Designing a minibinder against bacterial MsrB

The target is bacterial peptide methionine sulfoxide reductase MsrB.

Target sequence: MTSTSPVGGDRVERSPEEWKAQLTPEQFQVARQGGTERAFTGAYWNHKEDGMYHCVCCDAPLFSSRTKFESGTGWPSFWDGVSSGAIRTKEDRTHGMVRTEILCARCDGHLGHVFKDSPTPTGQRYCVNSASLQFKNTNPV

Starting binder: GDLEFGLKQKGPGYTLEEAVEDLEFVRRKLAAMPEDDENYPVMRRAVRRYALLVEEMKRREAAQ

The predicted pose of the binder on its target:
Amino acid sequence: MTSTSPVGGDRVERSPEEWKAQLTPEQFQVARQGGTERAFTGAYWNHKEDGMYHCVCCDAPLFSSRTKFESGTGWPSFWDGVSSGAIRTKEDRTHGMVRTEILCARCDGHLGHVFKDSPTPTGQRYCVNSASLQFKNTNPV
Amino acid sequence: GDLEFGLKQKGPGYTLEEAVEDLEFVRRKLAAMPEDDENYPVMRRAVRRYALLVEEMKRREAAQ
Repeated sequence: MTSTSPVGGDRVERSPEEWKAQLTPEQFQVARQGGTERAFTGAYWNHKEDGMYHCVCCDAPLFSSRTKFESGTGWPSFWDGVSSGAIRTKEDRTHGMVRTEILCARCDGHLGHVFKDSPTPTGQRYCVNSASLQFKNTNPV
Repeated sequence: GDLEFGLKQKGPGYTLEEAVEDLEFVRRKLAAMPEDDENYPVMRRAVRRYALLVEEMKRREAAQ
């Protein structure tokens, strides 16, 4: 009954009820409802293994360990996505504050925000919730 | 990383009470961490950052 995981960037759309059945309550609250995990509580803020970080919802590859860096914030941070089409951005104007939300391009799962405030190769800091990711010990690209 | 990293990700509505709770949480994590843990310096800086944030938020509330 479950659908096969998309390959090559196909869109994945499911109802909120289907996502809720698939995800833990925390994963759903963060990835589908736009929540933010508490800093220093997630699985990956201090994770240093080589590999790939996939969308917890649709299993799309999103970030490579090769772009992961220690930001000191308590959330896993990356200076680039795995490919130019992996991450979608959306302006977030909540309470008059302007931030750039980042989402999985395949399923629109909420990942966190991206900032241009770090001395990284791209100048960027993708600040990502661990609850939106699943690490795989595969060759980092 | 400056103080704004925590504020940026927490978003609007982050309160002094929540900041105090986060400070206490990171203090507990540091206290449980061996001093030779490779993450000890990062956690120690985080404790300082949250302490400064709490003091600034207290100052803002006192000025209202």

All structures and outcomes here are computed predictions, with no binding measurements behind them.

Q: Step 1 changes binder Gln9 to Asn in helix 1 and Val42 to Arg in helix 3. What happens?

A: The variant ranks far lower, so the starting design remains the incumbent, the best so far. Gln9 rests against target Thr36, Trp75 and Cys127 and hydrogen-bonds to His113, while Val42 touches target Glu70. The variant cannot be placed reliably. The shorter Asn may fall short of its partners, though Arg could also be responsible.

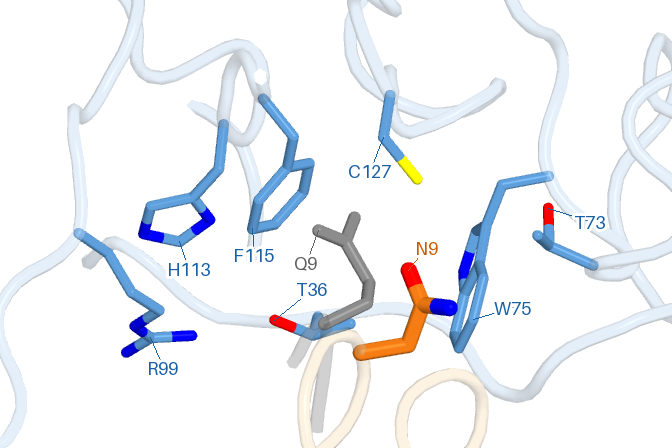
Gln9 to Asn, overlaid on the incumbent's pose, with the old side chain gray, the new one orange, and target residues including Trp75 and His113 blue. Each close-up shows one of several predicted models, with close polar atoms joined by dashes; a bond that most other predictions lack is treated as absent in the text.

Q: How do Phe5 to Leu in helix 1 and Phe25 to Tyr in helix 2 fare in step 2?

A: They underperform badly in silico. Phe5 lies against target Thr73, Asp117 and Arg125, and Phe25 against target Arg38, Phe40 and Thr41. No dependable arrangement replaces these contacts. Leu may lack the broad, flat surface that suits packing beside an arginine.

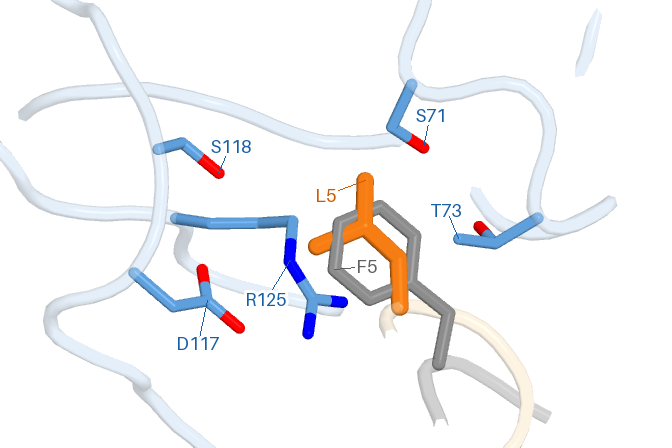
Phe5 to Leu, with target Thr73, Asp117 and Arg125.

Q: Step 3 pairs Phe25 to Tyr with Ala46 to Leu in helix 3. Where does it rank?

A: About level, and the incumbent stays. Both original residues touch target Phe40, but the variant sits differently: Tyr25 meets target Arg66, Thr67, Trp79 and Val141, and Leu46 meets target Trp79 and Pro121. A similar rank therefore does not show that the original site tolerates these larger side chains.

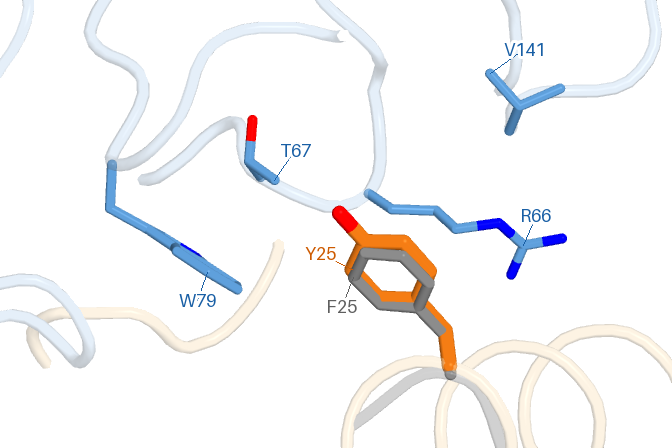
Phe25 to Tyr, with the old binder overlaid on the variant's pose, near target Arg66, Thr67, Trp79 and Val141.

Q: What follows from Gly6 to Ile and Gln9 to Phe, both in helix 1, in step 4?

A: The predicted effect is negative. Gly6 has no lasting target contact, and Phe cannot reproduce Gln9's side-chain hydrogen bond to target His113. Ile branches close to the backbone and may fit awkwardly, but with the binder's placement uncertain, neither mutation can be singled out.

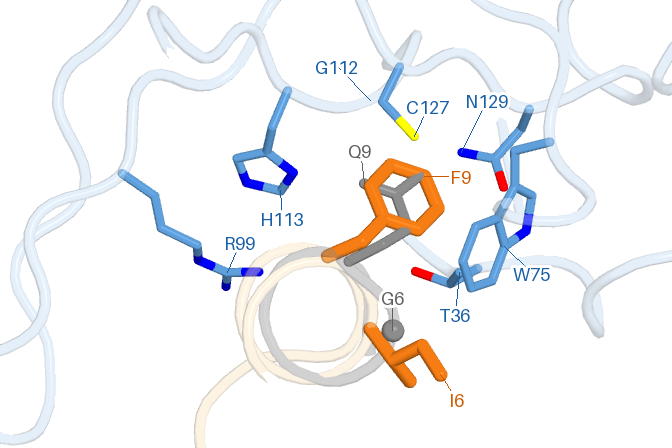
Gly6 to Ile and Gln9 to Phe, with target Trp75, His113 and Cys127.

Q: Step 5 changes Asp22 to Pro in helix 2 and Arg49 to Tyr in helix 3. How does the interface respond?

A: The modelled interface deteriorates sharply, leaving no well-defined complex. Asp22 forms a salt bridge with target Arg38, and Arg49 hydrogen-bonds to the backbone of target Gly72. Both links are probably lost, and proline may also distort the helix.

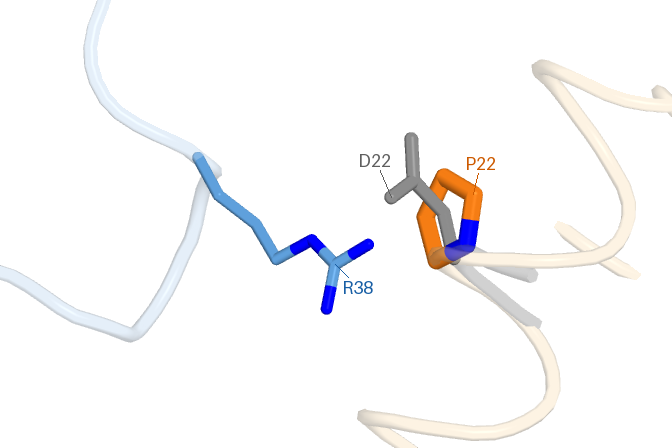
Asp22 to Pro, overlaid on the incumbent's pose beside target Arg38.

Q: What about step 6, with Val26 to Leu in helix 2 and Ala46 to Phe in helix 3?

A: It ranks far lower. Val26 and Ala46 both nestle against target Phe40. Enlarging them together may crowd that ring even though both remain hydrophobic, but the variant's structure is too uncertain to confirm this.

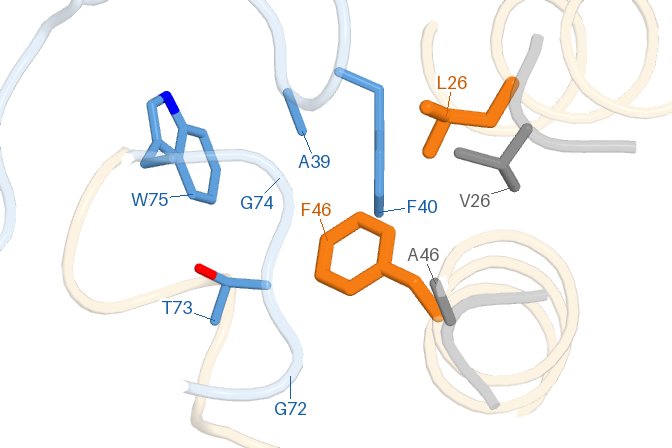
Val26 to Leu and Ala46 to Phe, with target Ala39, Phe40 and Gly72.

Q: Step 7 changes Pro12 to Ala, in the loop after helix 1, and Asp22 to Ser. What is the effect?

A: The predicted effect is strongly negative, with no settled binding mode. Pro12 leans on target His95 and restricts the loop's motion. Ala may loosen that loop, while neutral Ser cannot keep the salt bridge to target Arg38.

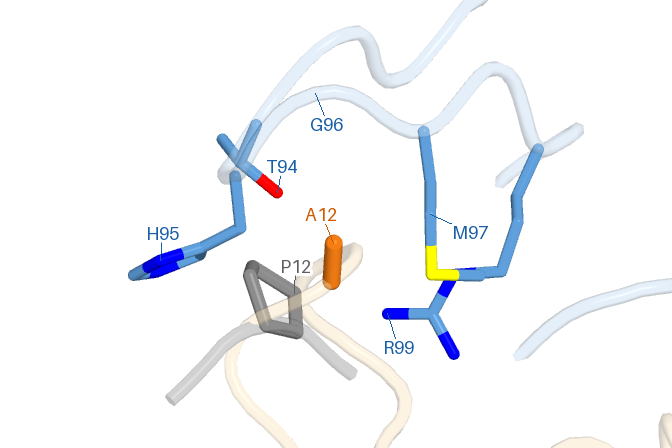
Pro12 to Ala, with target Thr94, His95 and Met97.

Q: How do Lys10 to Gln in helix 1 and Gly11 to Trp in the adjoining loop perform in step 8?

A: The pair underperforms by a wide margin in silico and has no reliable placement. Lys10 lies against target Trp75, whereas Gly11 only grazes target Arg99. Glycine permits backbone angles that other residues resist, so its value may lie in shaping the turn.

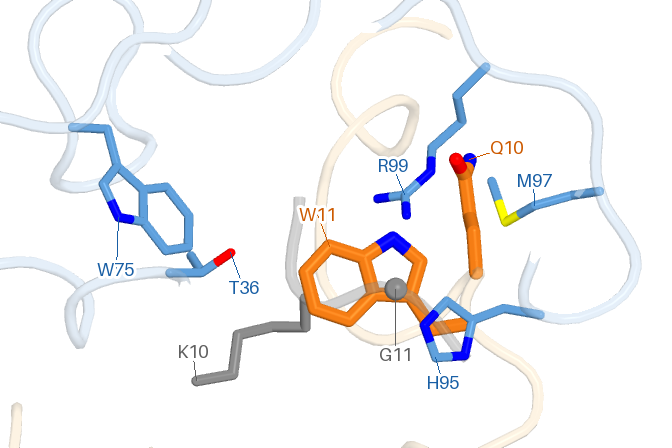
Lys10 to Gln and Gly11 to Trp, with target Trp75, His95 and Arg99.

Q: Step 9 changes Phe5 to Tyr and Pro12 to Met. How does it compare?

A: The ranking is essentially unchanged, so neither mutation is kept. Tyr5 retains Phe5's partners, adds target Ser71, and hydrogen-bonds to target Ser118 and Arg125. Met12 reaches target Met97 as well as His95. Elsewhere, Lys8 is relieved of the nearby positive charge of target Arg125, but Gln9 loses its hydrogen bond to target His113. Gains and losses may cancel.

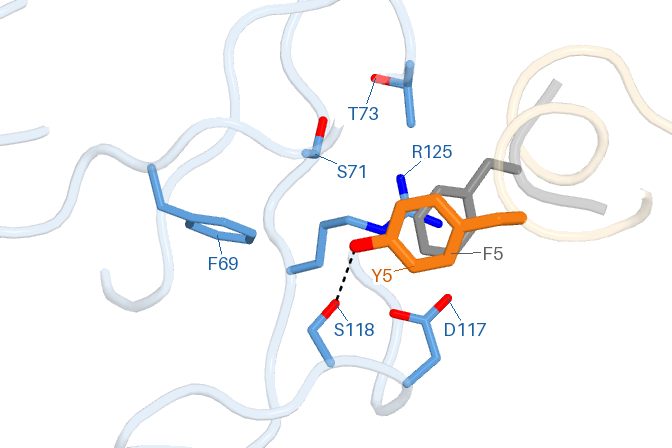
Phe5 to Tyr, with target Ser71, Ser118 and Arg125.

Q: What do Val42 to Ala and Ala46 to Gly, both in helix 3, do in step 10?

A: The design ranks lower, and its position on the target is unclear. Trimming these side chains removes surface that meets target Glu70 and Phe40, respectively. Glycine also tends to destabilize helices, which may add to the cost.

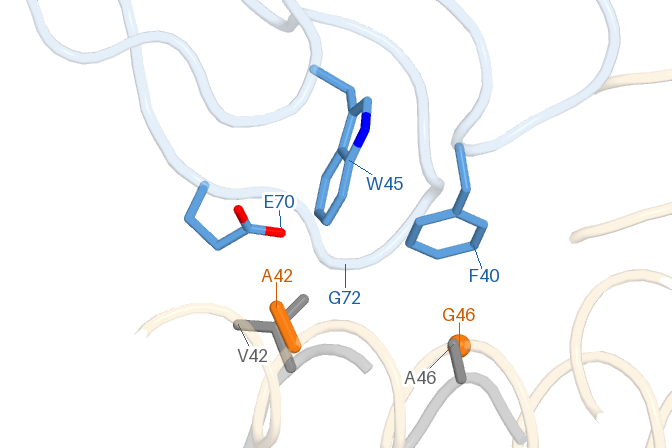
Val42 to Ala and Ala46 to Gly, with target Phe40 and Glu70.

Q: Step 11 combines Gln9 to Tyr with Gly11 to Trp. What results?

A: The modelled interface deteriorates severely. No trustworthy structure shows whether Tyr can occupy Gln9's place by target Trp75 and His113. Trp11 also appears in step 8, so a strained loop is one possible shared cause.

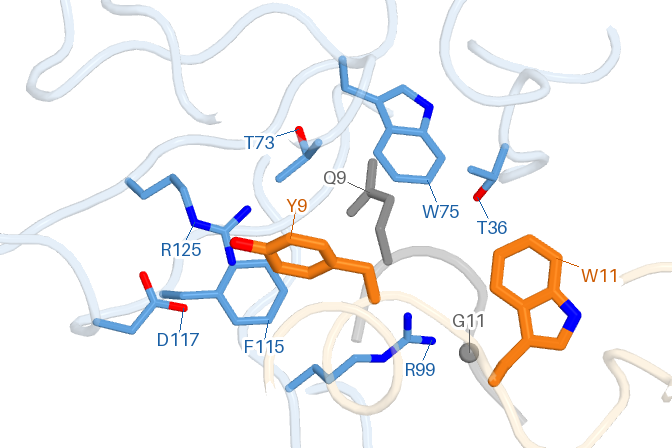
Gln9 to Tyr and Gly11 to Trp, overlaid on the incumbent's pose near target Trp75, Arg99 and Phe115.

Q: Where does step 12 land, with Gly11 to Ile and Val42 to Asn?

A: It ranks far lower, without a clear docking position. Ile may constrain the turn near target Arg99, while Asn, a polar residue with little liking for helices, replaces the valine beside target Glu70. Either could matter.

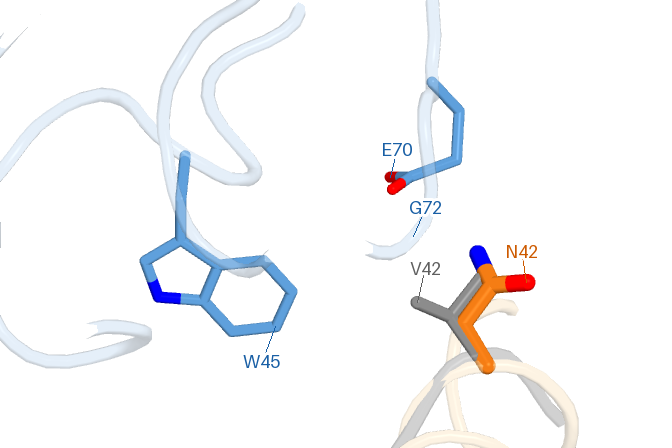
Val42 to Asn, overlaid on the incumbent's pose near target Trp45, Glu70 and Gly72.

Q: Step 13 changes Pro12 to Ser and Ala46 to Val. What is predicted?

A: A large negative effect. Ser gives up the rigid ring beside target His95, and Val adds branching beside target Phe40. A looser loop and a crowded helix are both plausible, although the new contacts cannot be established.

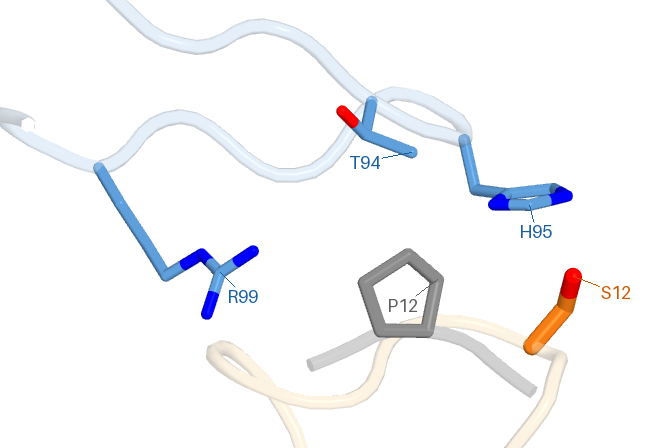
Pro12 to Ser, overlaid on the incumbent's pose near target Thr94, His95 and Arg99.

Q: How does step 14 fare, with Lys8 to Pro and Gln9 to Tyr in helix 1?

A: It underperforms heavily in silico, yielding no convincing complex. Lys8 touches target Phe115, forms a salt bridge with Asp117 and uses its backbone to hydrogen-bond to Arg99. Proline removes the charge and may bend the helix, obscuring any effect of Tyr9.

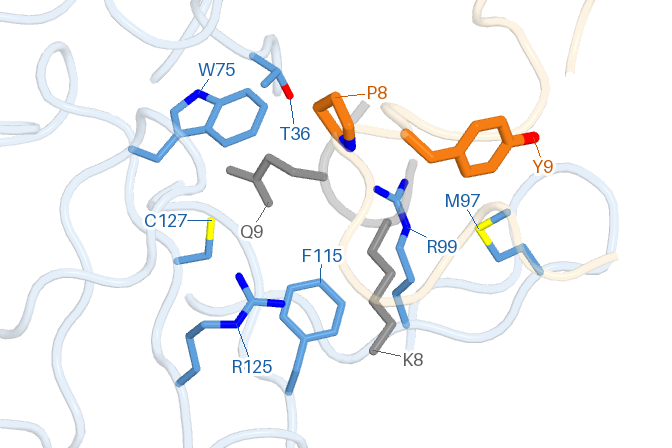
Lys8 to Pro and Gln9 to Tyr, overlaid on the incumbent's pose near target Trp75, Arg99 and Phe115.

Q: Step 15 changes Lys8 to Asp and Gln9 to Phe. What happens?

A: The variant ranks far lower and cannot be positioned with confidence. Asp puts a negative charge where Lys8 pairs with target Asp117. Repulsion there could outweigh any attraction to target Arg125, and Phe9's own contribution cannot be separated.

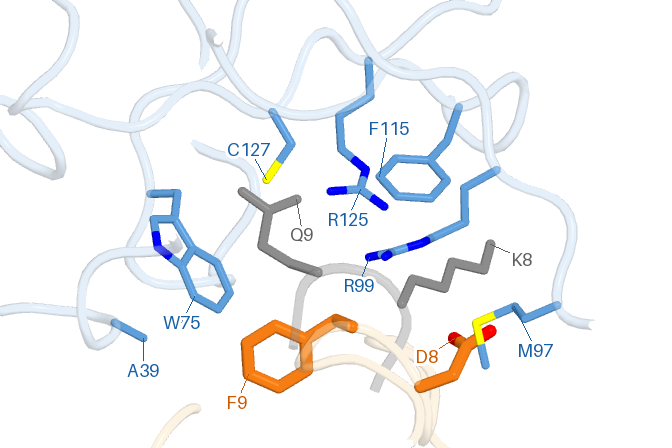
Lys8 to Asp and Gln9 to Phe, overlaid on the incumbent's pose near target Trp75, Phe115 and Arg125.

Q: What comes of Gln9 to Glu and Gly11 to Val in step 16?

A: The modelled interface deteriorates greatly, and the starting design is still the incumbent. Glu resembles Gln in shape, but its charge may be costly to bury beside target Trp75 and Cys127. Val again removes the loop glycine. Without a dependable structure, both explanations are tentative.

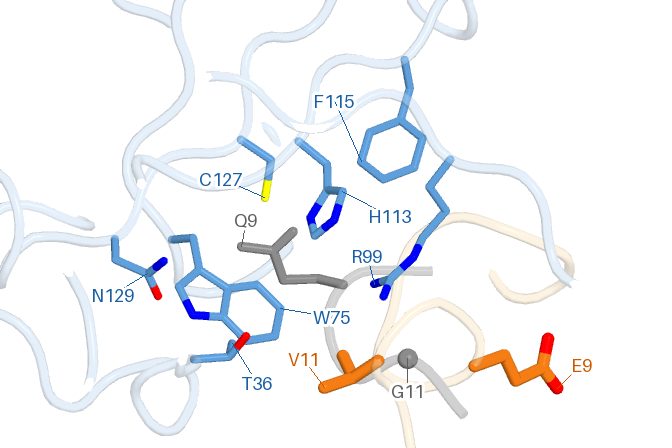
Gln9 to Glu and Gly11 to Val, overlaid on the incumbent's pose near target Trp75, His113 and Cys127.

Q: Step 17 changes Gly6 to Leu and Lys10 to Arg in helix 1. Where does it rank?

A: It ranks higher and becomes the incumbent, carrying both mutations forward. Arg10 lies against target Trp75 as Lys did, and Leu6, like Gly, makes no persistent contact, so these contacts do not explain the gain. Leu may stabilize the helix, and Arg's flat charged group may suit the tryptophan ring.

Nearby, Gln9 trades contact with target Thr36 for Phe115 and gains a hydrogen bond to Arg125. Binder Lys8 loses both its backbone hydrogen bond to target Arg99 and its close approach to the like-charged Arg125.

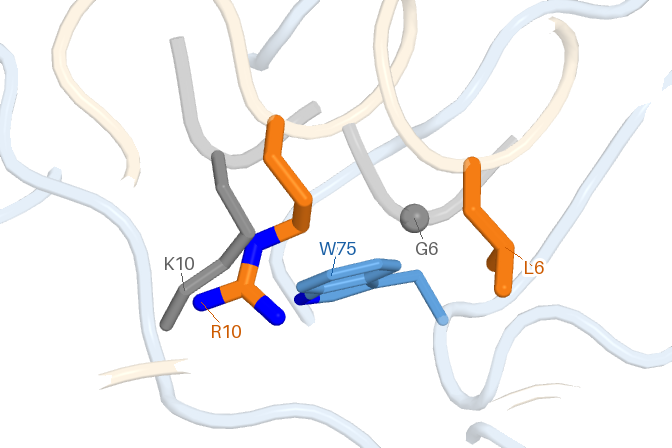
Gly6 to Leu and Lys10 to Arg, with target Trp75.

Q: What follows from Gln9 to Phe in helix 1 and Lys29 to Met in helix 2 in step 18?

A: The variant far outperforms the incumbent in silico, and both mutations are kept. Gln9 touches target Trp75 and Phe115 and hydrogen-bonds to Arg125 and, through the backbone, Arg99. Phe9 exchanges those bonds for packing among target Thr36, Trp75, Gly112, His113, Phe115 and Cys127, suggesting that its ring fills this pocket better. Met29 keeps Lys29's contact with target Phe40, perhaps more comfortably without a charge.

Binder Phe5 also gains target Trp75, Phe115 and Cys127. Meanwhile, Phe5 and Lys8 both let go of target Asp117, and Phe25 leaves target Phe40. Neither mutation can take sole credit. Phe9 also appears in the lower-ranked steps 4 and 15, so its accompanying mutations seem to matter.

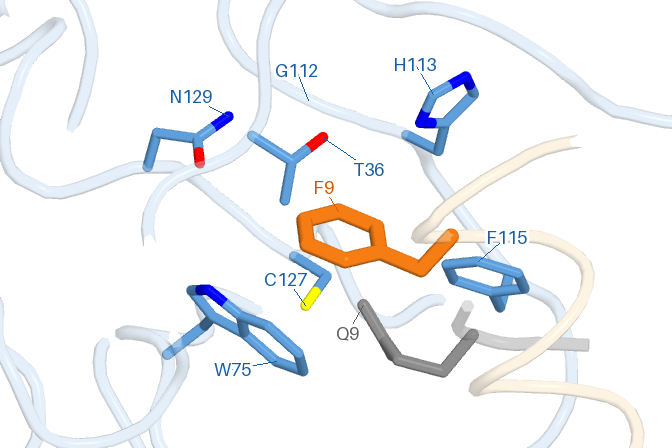
Gln9 to Phe, with target Thr36, Trp75, His113, Phe115 and Cys127.

The best design overall comes from step 18 and carries Gly6 to Leu, Gln9 to Phe, Lys10 to Arg and Lys29 to Met. It ranks far higher than the start, and its interface is predicted with confidence.

Final binder: GDLEFLLKFRGPGYTLEEAVEDLEFVRRMLAAMPEDDENYPVMRRAVRRYALLVEEMKRREAAQ

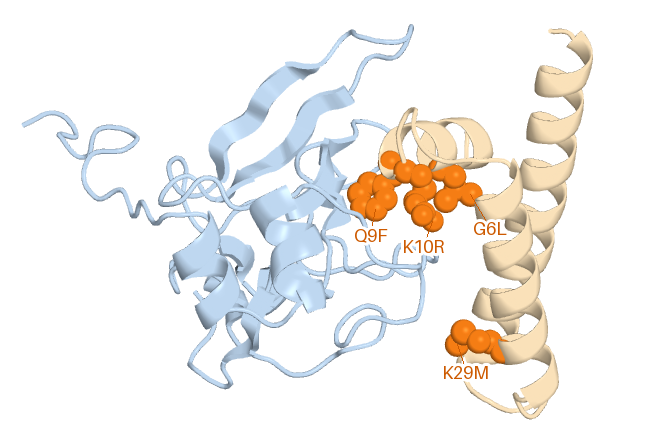
The final complex, with the target pale blue, the binder pale orange and side chains that differ from the start as orange spheres.

The predictions favor a binder that covers two aromatic patches on MsrB. At the first, around target Trp75 and Phe115, they favor aromatic rings at binder positions 5 and 9, accompanied by Leu6 and Arg10, both of which touch Trp75 in the final model. Binder Lys8 borders this patch, hydrogen-bonding to target Arg99 and the backbone of Val98, while Pro12 meets target His95.

At the second patch, target Phe40 is surrounded by small or medium nonpolar side chains: binder Val26, Met29, Val42, Met43 and Ala46. Nearby, binder Phe25 rests on target Arg38 and Thr41. Polar links complete the interface, from binder Asp22 to target Arg38, binder Glu38 to target Lys48, and binder Arg49 to the backbone of target Gly72.

The predictions disfavor proline in the contacting helices, larger residues at Gly11, acidic residues at positions 8 and 9, Ala or Ser at position 12, loss of Asp22, and replacement of Val42. Resizing Ala46 accompanies either a lower rank or a different binding mode. Because every mutation is tested in a pair, these are preferences inferred from combinations, and a residue discarded in one setting may still suit another.